Mutating a minibinder against an Aequorivita lipocalin-like protein

The only tryptophan in this site lay on a strand, directly after a pair of aspartates. It belonged to the target, a lipocalin-like domain-containing protein from Aequorivita, whose sequence here may cover just one domain. The binder was a helical miniprotein of 92 residues. All structures and binding effects described below were computed, and none was measured.

Target sequence: MRDILIATNWKVASYIDSGVDETGDYNGYTVDFKVNDQVTATNGSNTNNGSWLVNGSGNELTLNFTGVPFNEFNDDWDIVSVLPTRIELRDVSGGGGGTDILIFEKI

Starting binder: LREYFSEEELRDLLEFFRGRRSRRALRARRLFKRRVLRRMDRRDRKELRERAREFLRENPDDFEAFLQFLNDFFEEYFRRNGIRNFEELLNQ

This is the structural model for those sequences.
Amino acid sequence: MRDILIATNWKVASYIDSGVDETGDYNGYTVDFKVNDQVTATNGSNTNNGSWLVNGSGNELTLNFTGVPFNEFNDDWDIVSVLPTRIELRDVSGGGGGTDILIFEKI
Amino acid sequence: LREYFSEEELRDLLEFFRGRRSRRALRARRLFKRRVLRRMDRRDRKELRERAREFLRENPDDFEAFLQFLNDFFEEYFRRNGIRNFEELLNQ
Repeated sequence: MRDILIATNWKVASYIDSGVDETGDYNGYTVDFKVNDQVTATNGSNTNNGSWLVNGSGNELTLNFTGVPFNEFNDDWDIVSVLPTRIELRDVSGGGGGTDILIFEKI
Repeated sequence: LREYFSEEELRDLLEFFRGRRSRRALRARRLFKRRVLRRMDRRDRKELRERAREFLRENPDDFEAFLQFLNDFFEEYFRRNGIRNFEELLNQ
């Protein structure tokens, strides 16, 4: 998981929050997961910095950005699938609150 | 909440939490997110969504009860986070 994330830059291919497609707020950003557990997301004009952690079991990715709009992703995400070109994350809310989706694709 | 949003906006927001995805409901949700939800931790935003959905399952079509639920939720949220009121939240 870590090696795949570090190997390339990523774009937000999909972000579904509360059943609403908000992907467009992230258009143009390049996401770079670094070996020092730092992550950056930049569109050339705005840069969000944060940290990332894949848990010991390899089934969760934790994101923690300090800026807008990437602070929206701050959570422990369930890792649904990992490919060299595509990472699919989900966050299932308890009590039938629905599922949020976050997908990164290799640039 | 009535001080910061029109009755129409709050009714449209109720429809969003009920699960409706009309243009009006989506607009109300986007306004609410821009003004309120973006200032909250994602965990607290998810808690609000979960509790609102459960509340509306038990109390369908009761707008005043929905508003009271929201006021109670944010009162607890403010207390937990050391925030005095909505005005302080919105000015962060």

Every mutation was made in the binder. Each mutant was compared with the reference, meaning the best design up to that point. The first reference was the starting binder, which the model could not place reliably on the target.

K33Y+R38H gave a predicted loss. It replaced a lysine in binder helix 2 and an arginine in the following loop with largely uncharged rings. Neither design had a dependable pose, so contacts could not explain the result, though giving up positive charge may have hurt against so acidic a target.

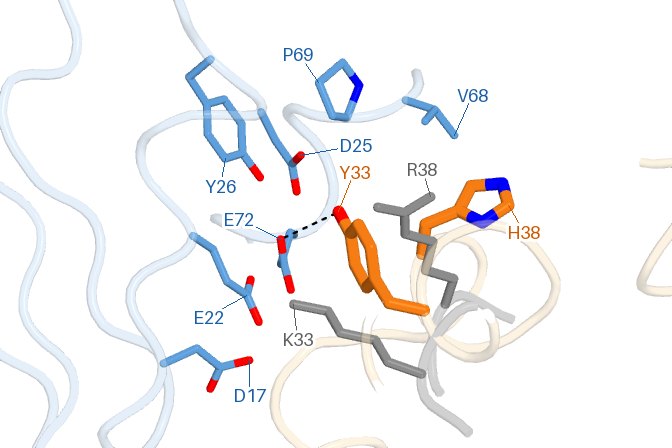
Binder mutations K33Y+R38H with target D17, E22, D25 and E72, with old side chains in gray, new ones in orange and target residues in blue. Only one of the repeated predictions is pictured each time, with dashes for its possible hydrogen bonds; the text follows the consensus of the predictions, so the two can differ.

L31I+E50R scored about level with the reference and was not kept. It exchanged one aliphatic side chain for another in helix 2 and reversed a charge in helix 3. The placement of the binder remained uncertain.

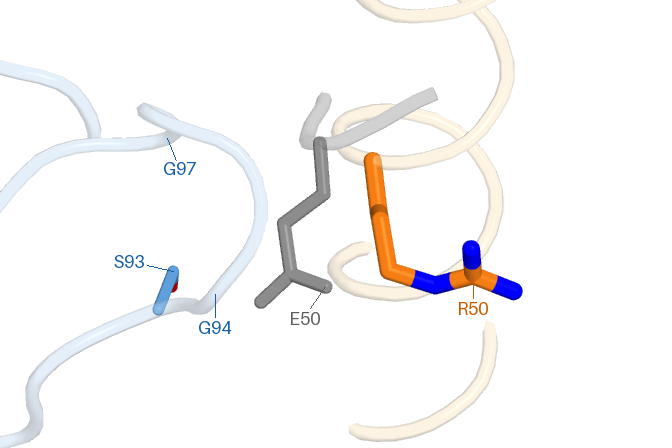
Binder mutation E50R with target S93, G94 and G97.

With R29Q+R30E, the modelled interaction got weaker. Adjacent arginines in helix 2 became an amide and an acid. There were still no trustworthy contacts, so repulsion from the target's carboxylates was only a possible cause.

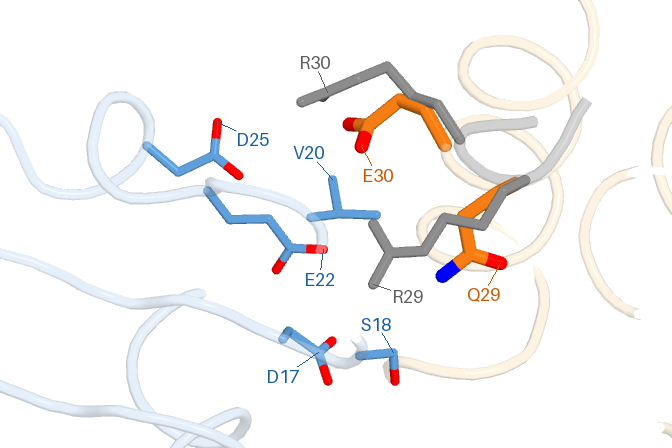
Binder mutations R29Q+R30E with target D17, S18, V20, E22 and D25.

R38D+K46L scored below the reference. The loop arginine became an acid and a lysine in helix 3 became hydrophobic, again lowering the binder's positive charge without settling its position.

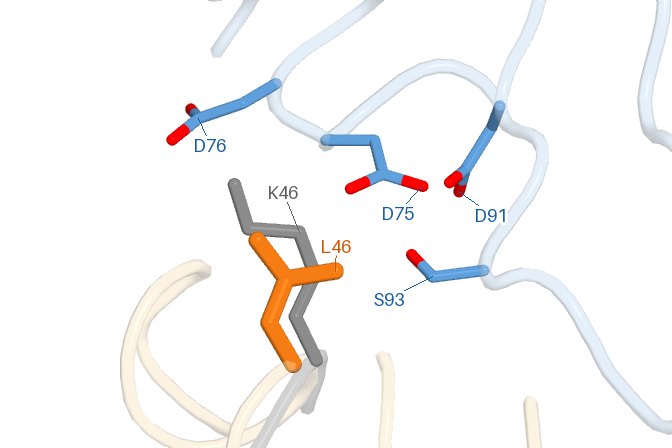
Binder mutation K46L with target D75, D76, D91 and S93, with the old binder laid onto the new pose.

R42K+K46Y was also a predicted loss. Both positions were in helix 3, where the first stayed long and basic and the second became aromatic. No reliable complex emerged to show which mattered.

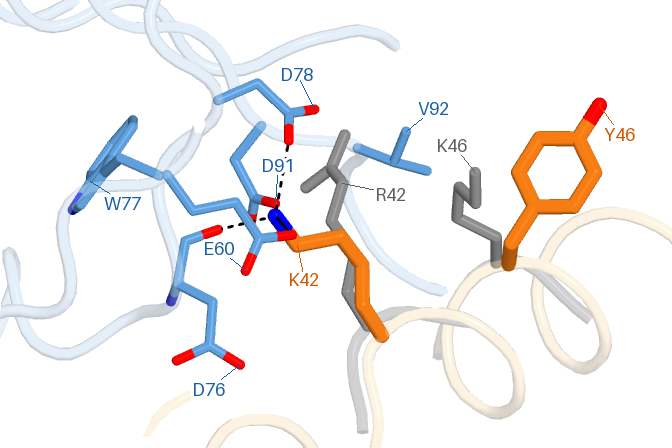
Binder mutations R42K+K46Y with target D76, W77, D78 and D91, with the old binder laid onto the new pose.

For R30K+K33S, the modelled interaction was weaker. Helix 2 kept its charge at position 30 but lost both charge and reach at 33. The pose was again unresolved.

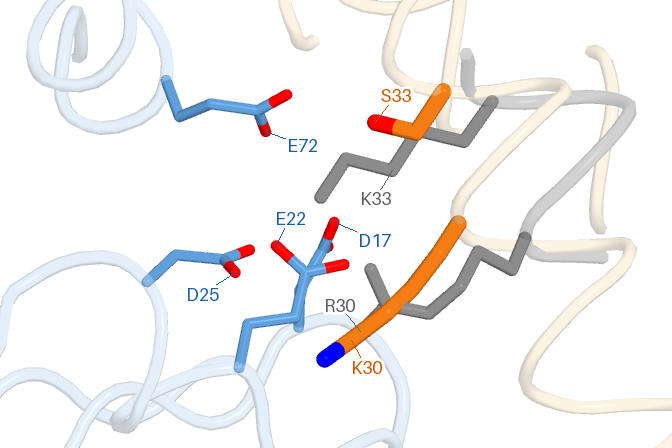
Binder mutations R30K+K33S with target D17, E22, D25 and E72.

A25F+R29Y made no appreciable predicted difference. Adding two aromatic rings to helix 2 did not give the binder a defined position, and the starting sequence remained the reference.

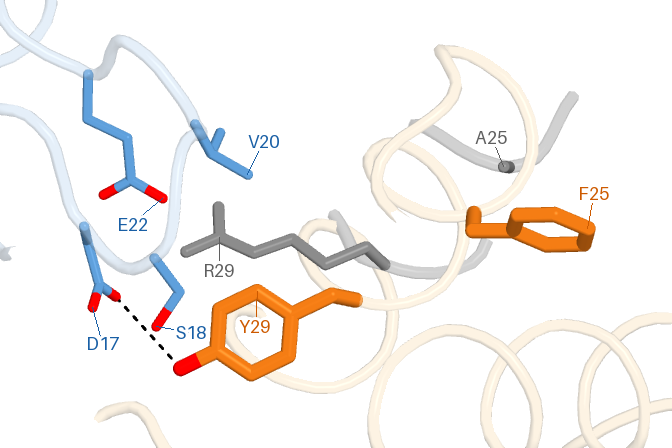
Binder mutations A25F+R29Y with target D17, S18, V20 and E22.

K33R+R42G produced a predicted gain and became the new reference. The binder now had a credible pose. Its R33 lay against target E22 and formed salt bridges with E22, D25 and E72, while its G42, in helix 3, made a backbone-to-backbone hydrogen bond with target N71.

Arginine spreads its charge over a broad guanidinium group with several hydrogen-bond donors, so it plausibly served this acidic cluster better than lysine, tyrosine or serine. Glycine may have let the backbones approach more closely than arginine or lysine allowed. Because the mutations came together, neither could be given the credit alone.

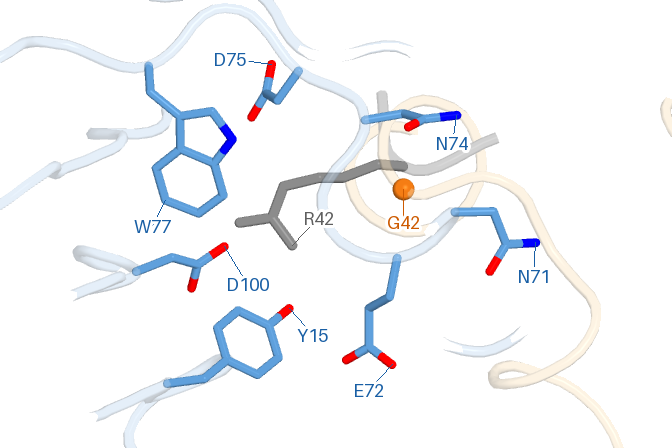
Binder mutation R42G with target Y15, N71, E72, N74 and W77.

R29Y+R30Q scored above that reference and was carried forward. Binder R29 had formed salt bridges with target D17 and E22 and touched V20 and E22. The tyrosine instead hydrogen-bonded to D17 and rested against D17 and V20. Binder R30 had made no lasting contact, whereas Q30 leaned on target V20. Elsewhere, binder R33 added a salt bridge to target D17, and binder R39 gained packing against target V68 and a backbone hydrogen bond to N71.

A ring with a hydroxyl seemed well suited to a loop presenting a valine near an aspartate, and it may have left D17 available to binder R33. R29Y had also been part of a neutral pair earlier, so any benefit probably depended on its partner or on an established pose.

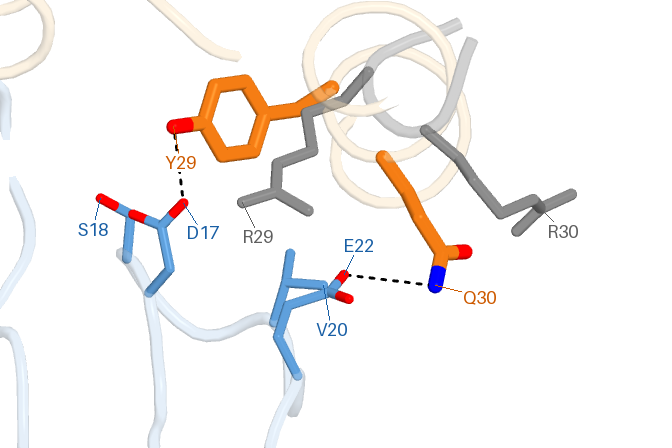
Binder mutations R29Y+R30Q with target D17, S18, V20 and E22.

R34Y+D41E brought a large predicted loss. In the reference, binder R34 in helix 2 had only grazed target E22, while binder D41, in the loop before helix 3, had touched and hydrogen-bonded to target N74. The mutant could no longer be placed reliably. The longer acid might have crowded a close approach, or the arginine might have mattered more than its faint contact suggested.

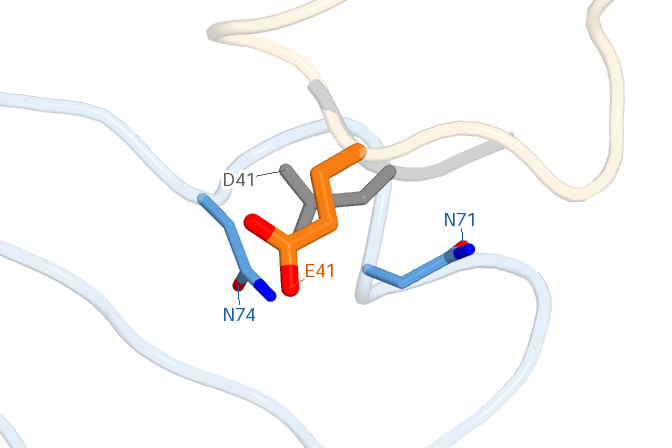
Binder mutation D41E with target N71 and N74.

R43N+R49I scored far below the reference. Both arginines had anchored helix 3. Binder R43 had lain along target N74 and D75, with a hydrogen bond to N64, a salt bridge to D76 and a backbone-to-backbone hydrogen bond to N74. Binder R49 had bridged target D17 and D100 and hydrogen-bonded to S18. The mutant had no dependable pose, probably because neither a short amide nor a branched hydrocarbon could replace those long, charged connections.

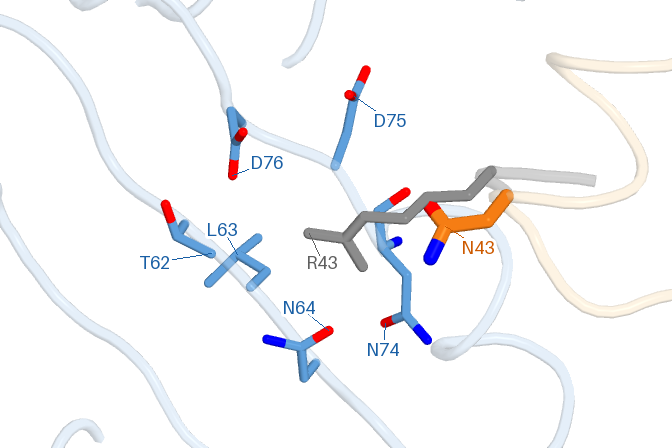
Binder mutation R43N with target N64, N74, D75 and D76, with the mutant laid onto the earlier design's pose.

R21K+G42R made the modelled interaction much weaker. Binder R21, in the loop before helix 2, had hydrogen-bonded to the backbone of target S18 and G96, and binder G42 had met the backbone of target N71. The defined pose disappeared. Lysine may have been unable to span both target loops, and the restored arginine may have obstructed the backbone contact. Either way, this pair added positive charge, so charge alone was evidently not enough.

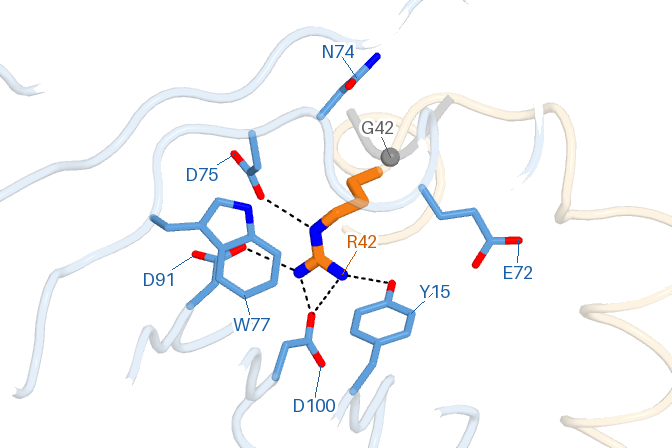
Binder mutation G42R with target Y15, E72, N74, D75 and W77.

E50R+F78N was a predicted gain and took over as the reference. The contacts did little to explain it. Binder E50 had brushed target G94 and G96, and R50 merely brushed G95 and G96. Position 78, in binder helix 4, made no persistent target contact as either residue. The charge reversal could have suited the acidic surface, but it had been in a neutral pair on the starting binder, and an indirect effect of F78N was also possible.

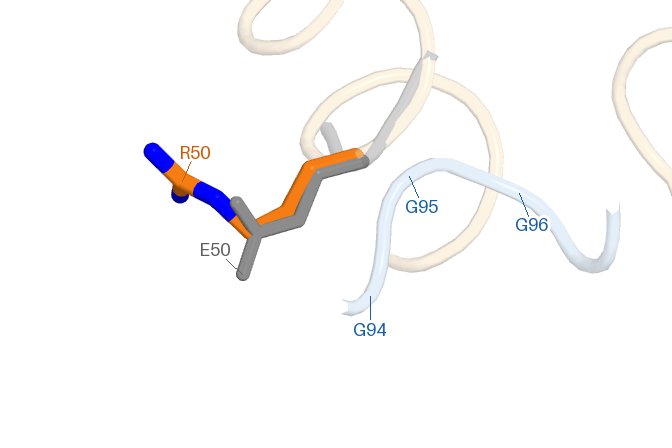
Binder mutation E50R with target G94, G95 and G96.

F16T+R34N led to a large predicted loss. Binder F16, in helix 1, had rested on target S18, and binder R34 by now formed a salt bridge with target E22. Neither replacement kept a stable contact. Binder D41 also lost its packing against target N71, and a new salt bridge from binder R45 to target D17 did not compensate. The smaller side chains probably fell short of the target loop, although their separate costs were unknown.

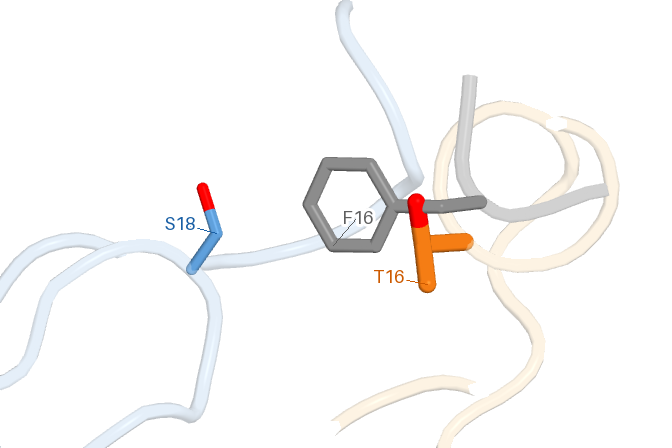
Binder mutation F16T with target S18.

With G19Q+R49T, the modelled interaction became far weaker. Binder G19, in the loop after helix 1, had lightly touched target G96, and the glutamine made no consistent contact. Binder T49 only skimmed target S18, having lost the arginine's hydrogen bond there and its salt bridges to D17 and D100.

Some new contacts appeared: binder F16 reached target V20, binder R45 paired with target D17, and binder K46 lay against target D100. Binder D41, however, slipped off target N71. As with isoleucine, the result suggested that position 49 needed length and charge, though replacing a loop glycine could have hurt too.

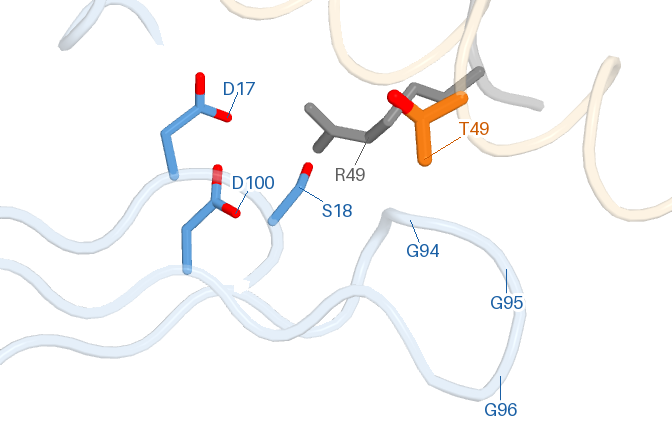
Binder mutation R49T with target D17, S18, G96 and D100.

R43I+R45T scored well below the reference. It removed the arginine that reached target N64 and D76, along with binder R45, which had lain against target E72 and formed a salt bridge with it. No reliable pose survived. Both replacements were uncharged and beta-branched, so they probably lacked the reach for those partners and may also have destabilized helix 3.

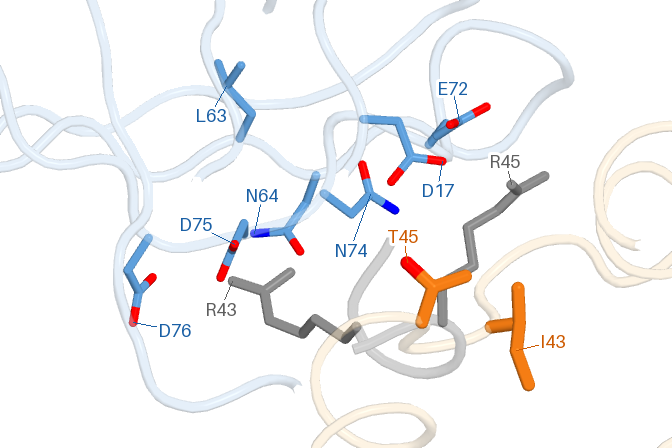
Binder mutations R43I+R45T with target N64, E72, N74, D75 and D76, with the mutant laid onto the earlier design's pose.

L26I+D41G strengthened the modelled interaction and became the reference. In helix 2, binder I26 sat against target V20 as the leucine had. Binder G41 gave up the aspartate's packing against target N71 and its hydrogen bond to N74, and only brushed N71 and E72. Meanwhile, binder F16 gained contact with target V20.

That hydrogen bond was therefore dispensable in the model. Removing an acid near target E72, or making the loop more flexible, may have helped the binder settle. This would fit the loss seen with the pair containing D41E, but L26I could also have contributed.

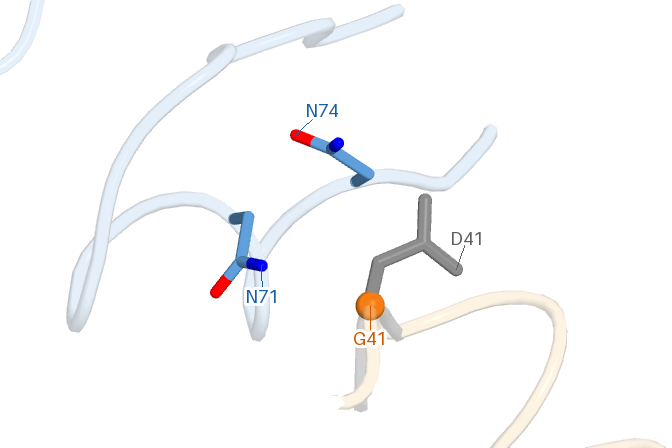
Binder mutation D41G with target N71 and N74.

F16L+R43E caused a large predicted loss, and the reference was retained. Binder F16 had covered target S18 and V20, while binder R43 had kept its network with target N64, N74, D75 and D76. The mutant had no trustworthy placement. Glutamate would be expected to repel those aspartates, and leucine offered less surface than the ring. Asparagine, isoleucine and glutamate at 43 had each accompanied loss of the pose, although always alongside another mutation.

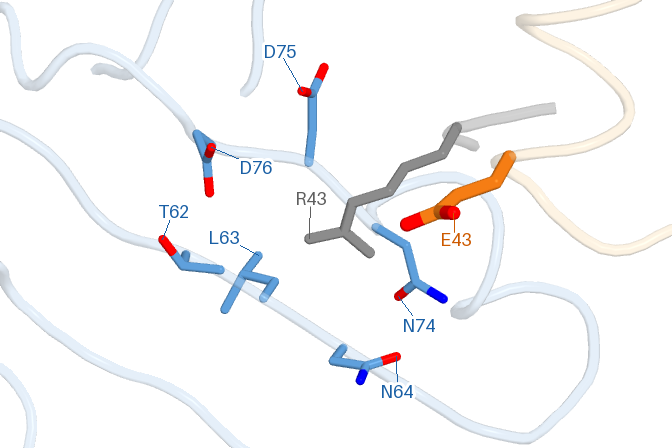
Binder mutation R43E with target N64, N74, D75 and D76.

The best design overall was the reference reached with L26I+D41G, which carried L26I+R29Y+R30Q+K33R+D41G+R42G+E50R+F78N relative to the start. Its predicted interaction was far stronger than the starting binder's, and its interface was modelled with confidence.

Final binder: LREYFSEEELRDLLEFFRGRRSRRAIRAYQLFRRRVLRRMGGRDRKELRRRAREFLRENPDDFEAFLQFLNDFFEEYNRRNGIRNFEELLNQ

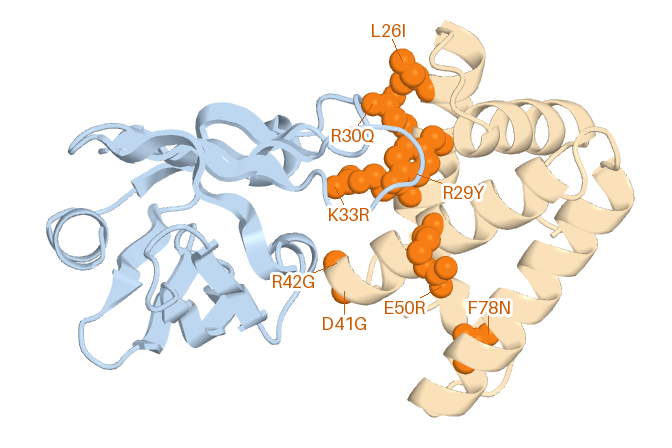
The whole final complex, with the target in pale blue, the binder in pale orange and side chains that differ from the start as orange spheres.

The predictions favored long, basic side chains placed at the target's acidic clusters. Binder R33 engaged target D17, E22, D25 and E72. From helix 3, binder R43 reached target N64 and D76, R45 paired with E72, K46 with D75, D91 and D100, and R49 with D17 and D100. Arginine also appeared to suit the target's glycine-rich loop, where binder R21 hydrogen-bonded to the backbone of G97 as well as that of nearby S18, and binder R53 lay against G96.

Around target S18 and V20, the models favored uncharged packing from binder F16, I26 and Q30, with Y29 and Q30 hydrogen-bonding to target D17 and E22, respectively. Near target N71, they favored glycines at binder positions 41 and 42, in a stretch where binder residues 39, 42 and 43 made backbone hydrogen bonds to target N71 or N74.

The predictions argued against short, hydrophobic or acidic replacements for the anchoring arginines, especially at binder positions 43 and 49. They also disfavored long side chains at 41 and 42, a smaller residue at 16, and giving up the arginine at 21 or 34. Since every mutant changed two positions, these preferences were inferences from pairs and their modelled contacts.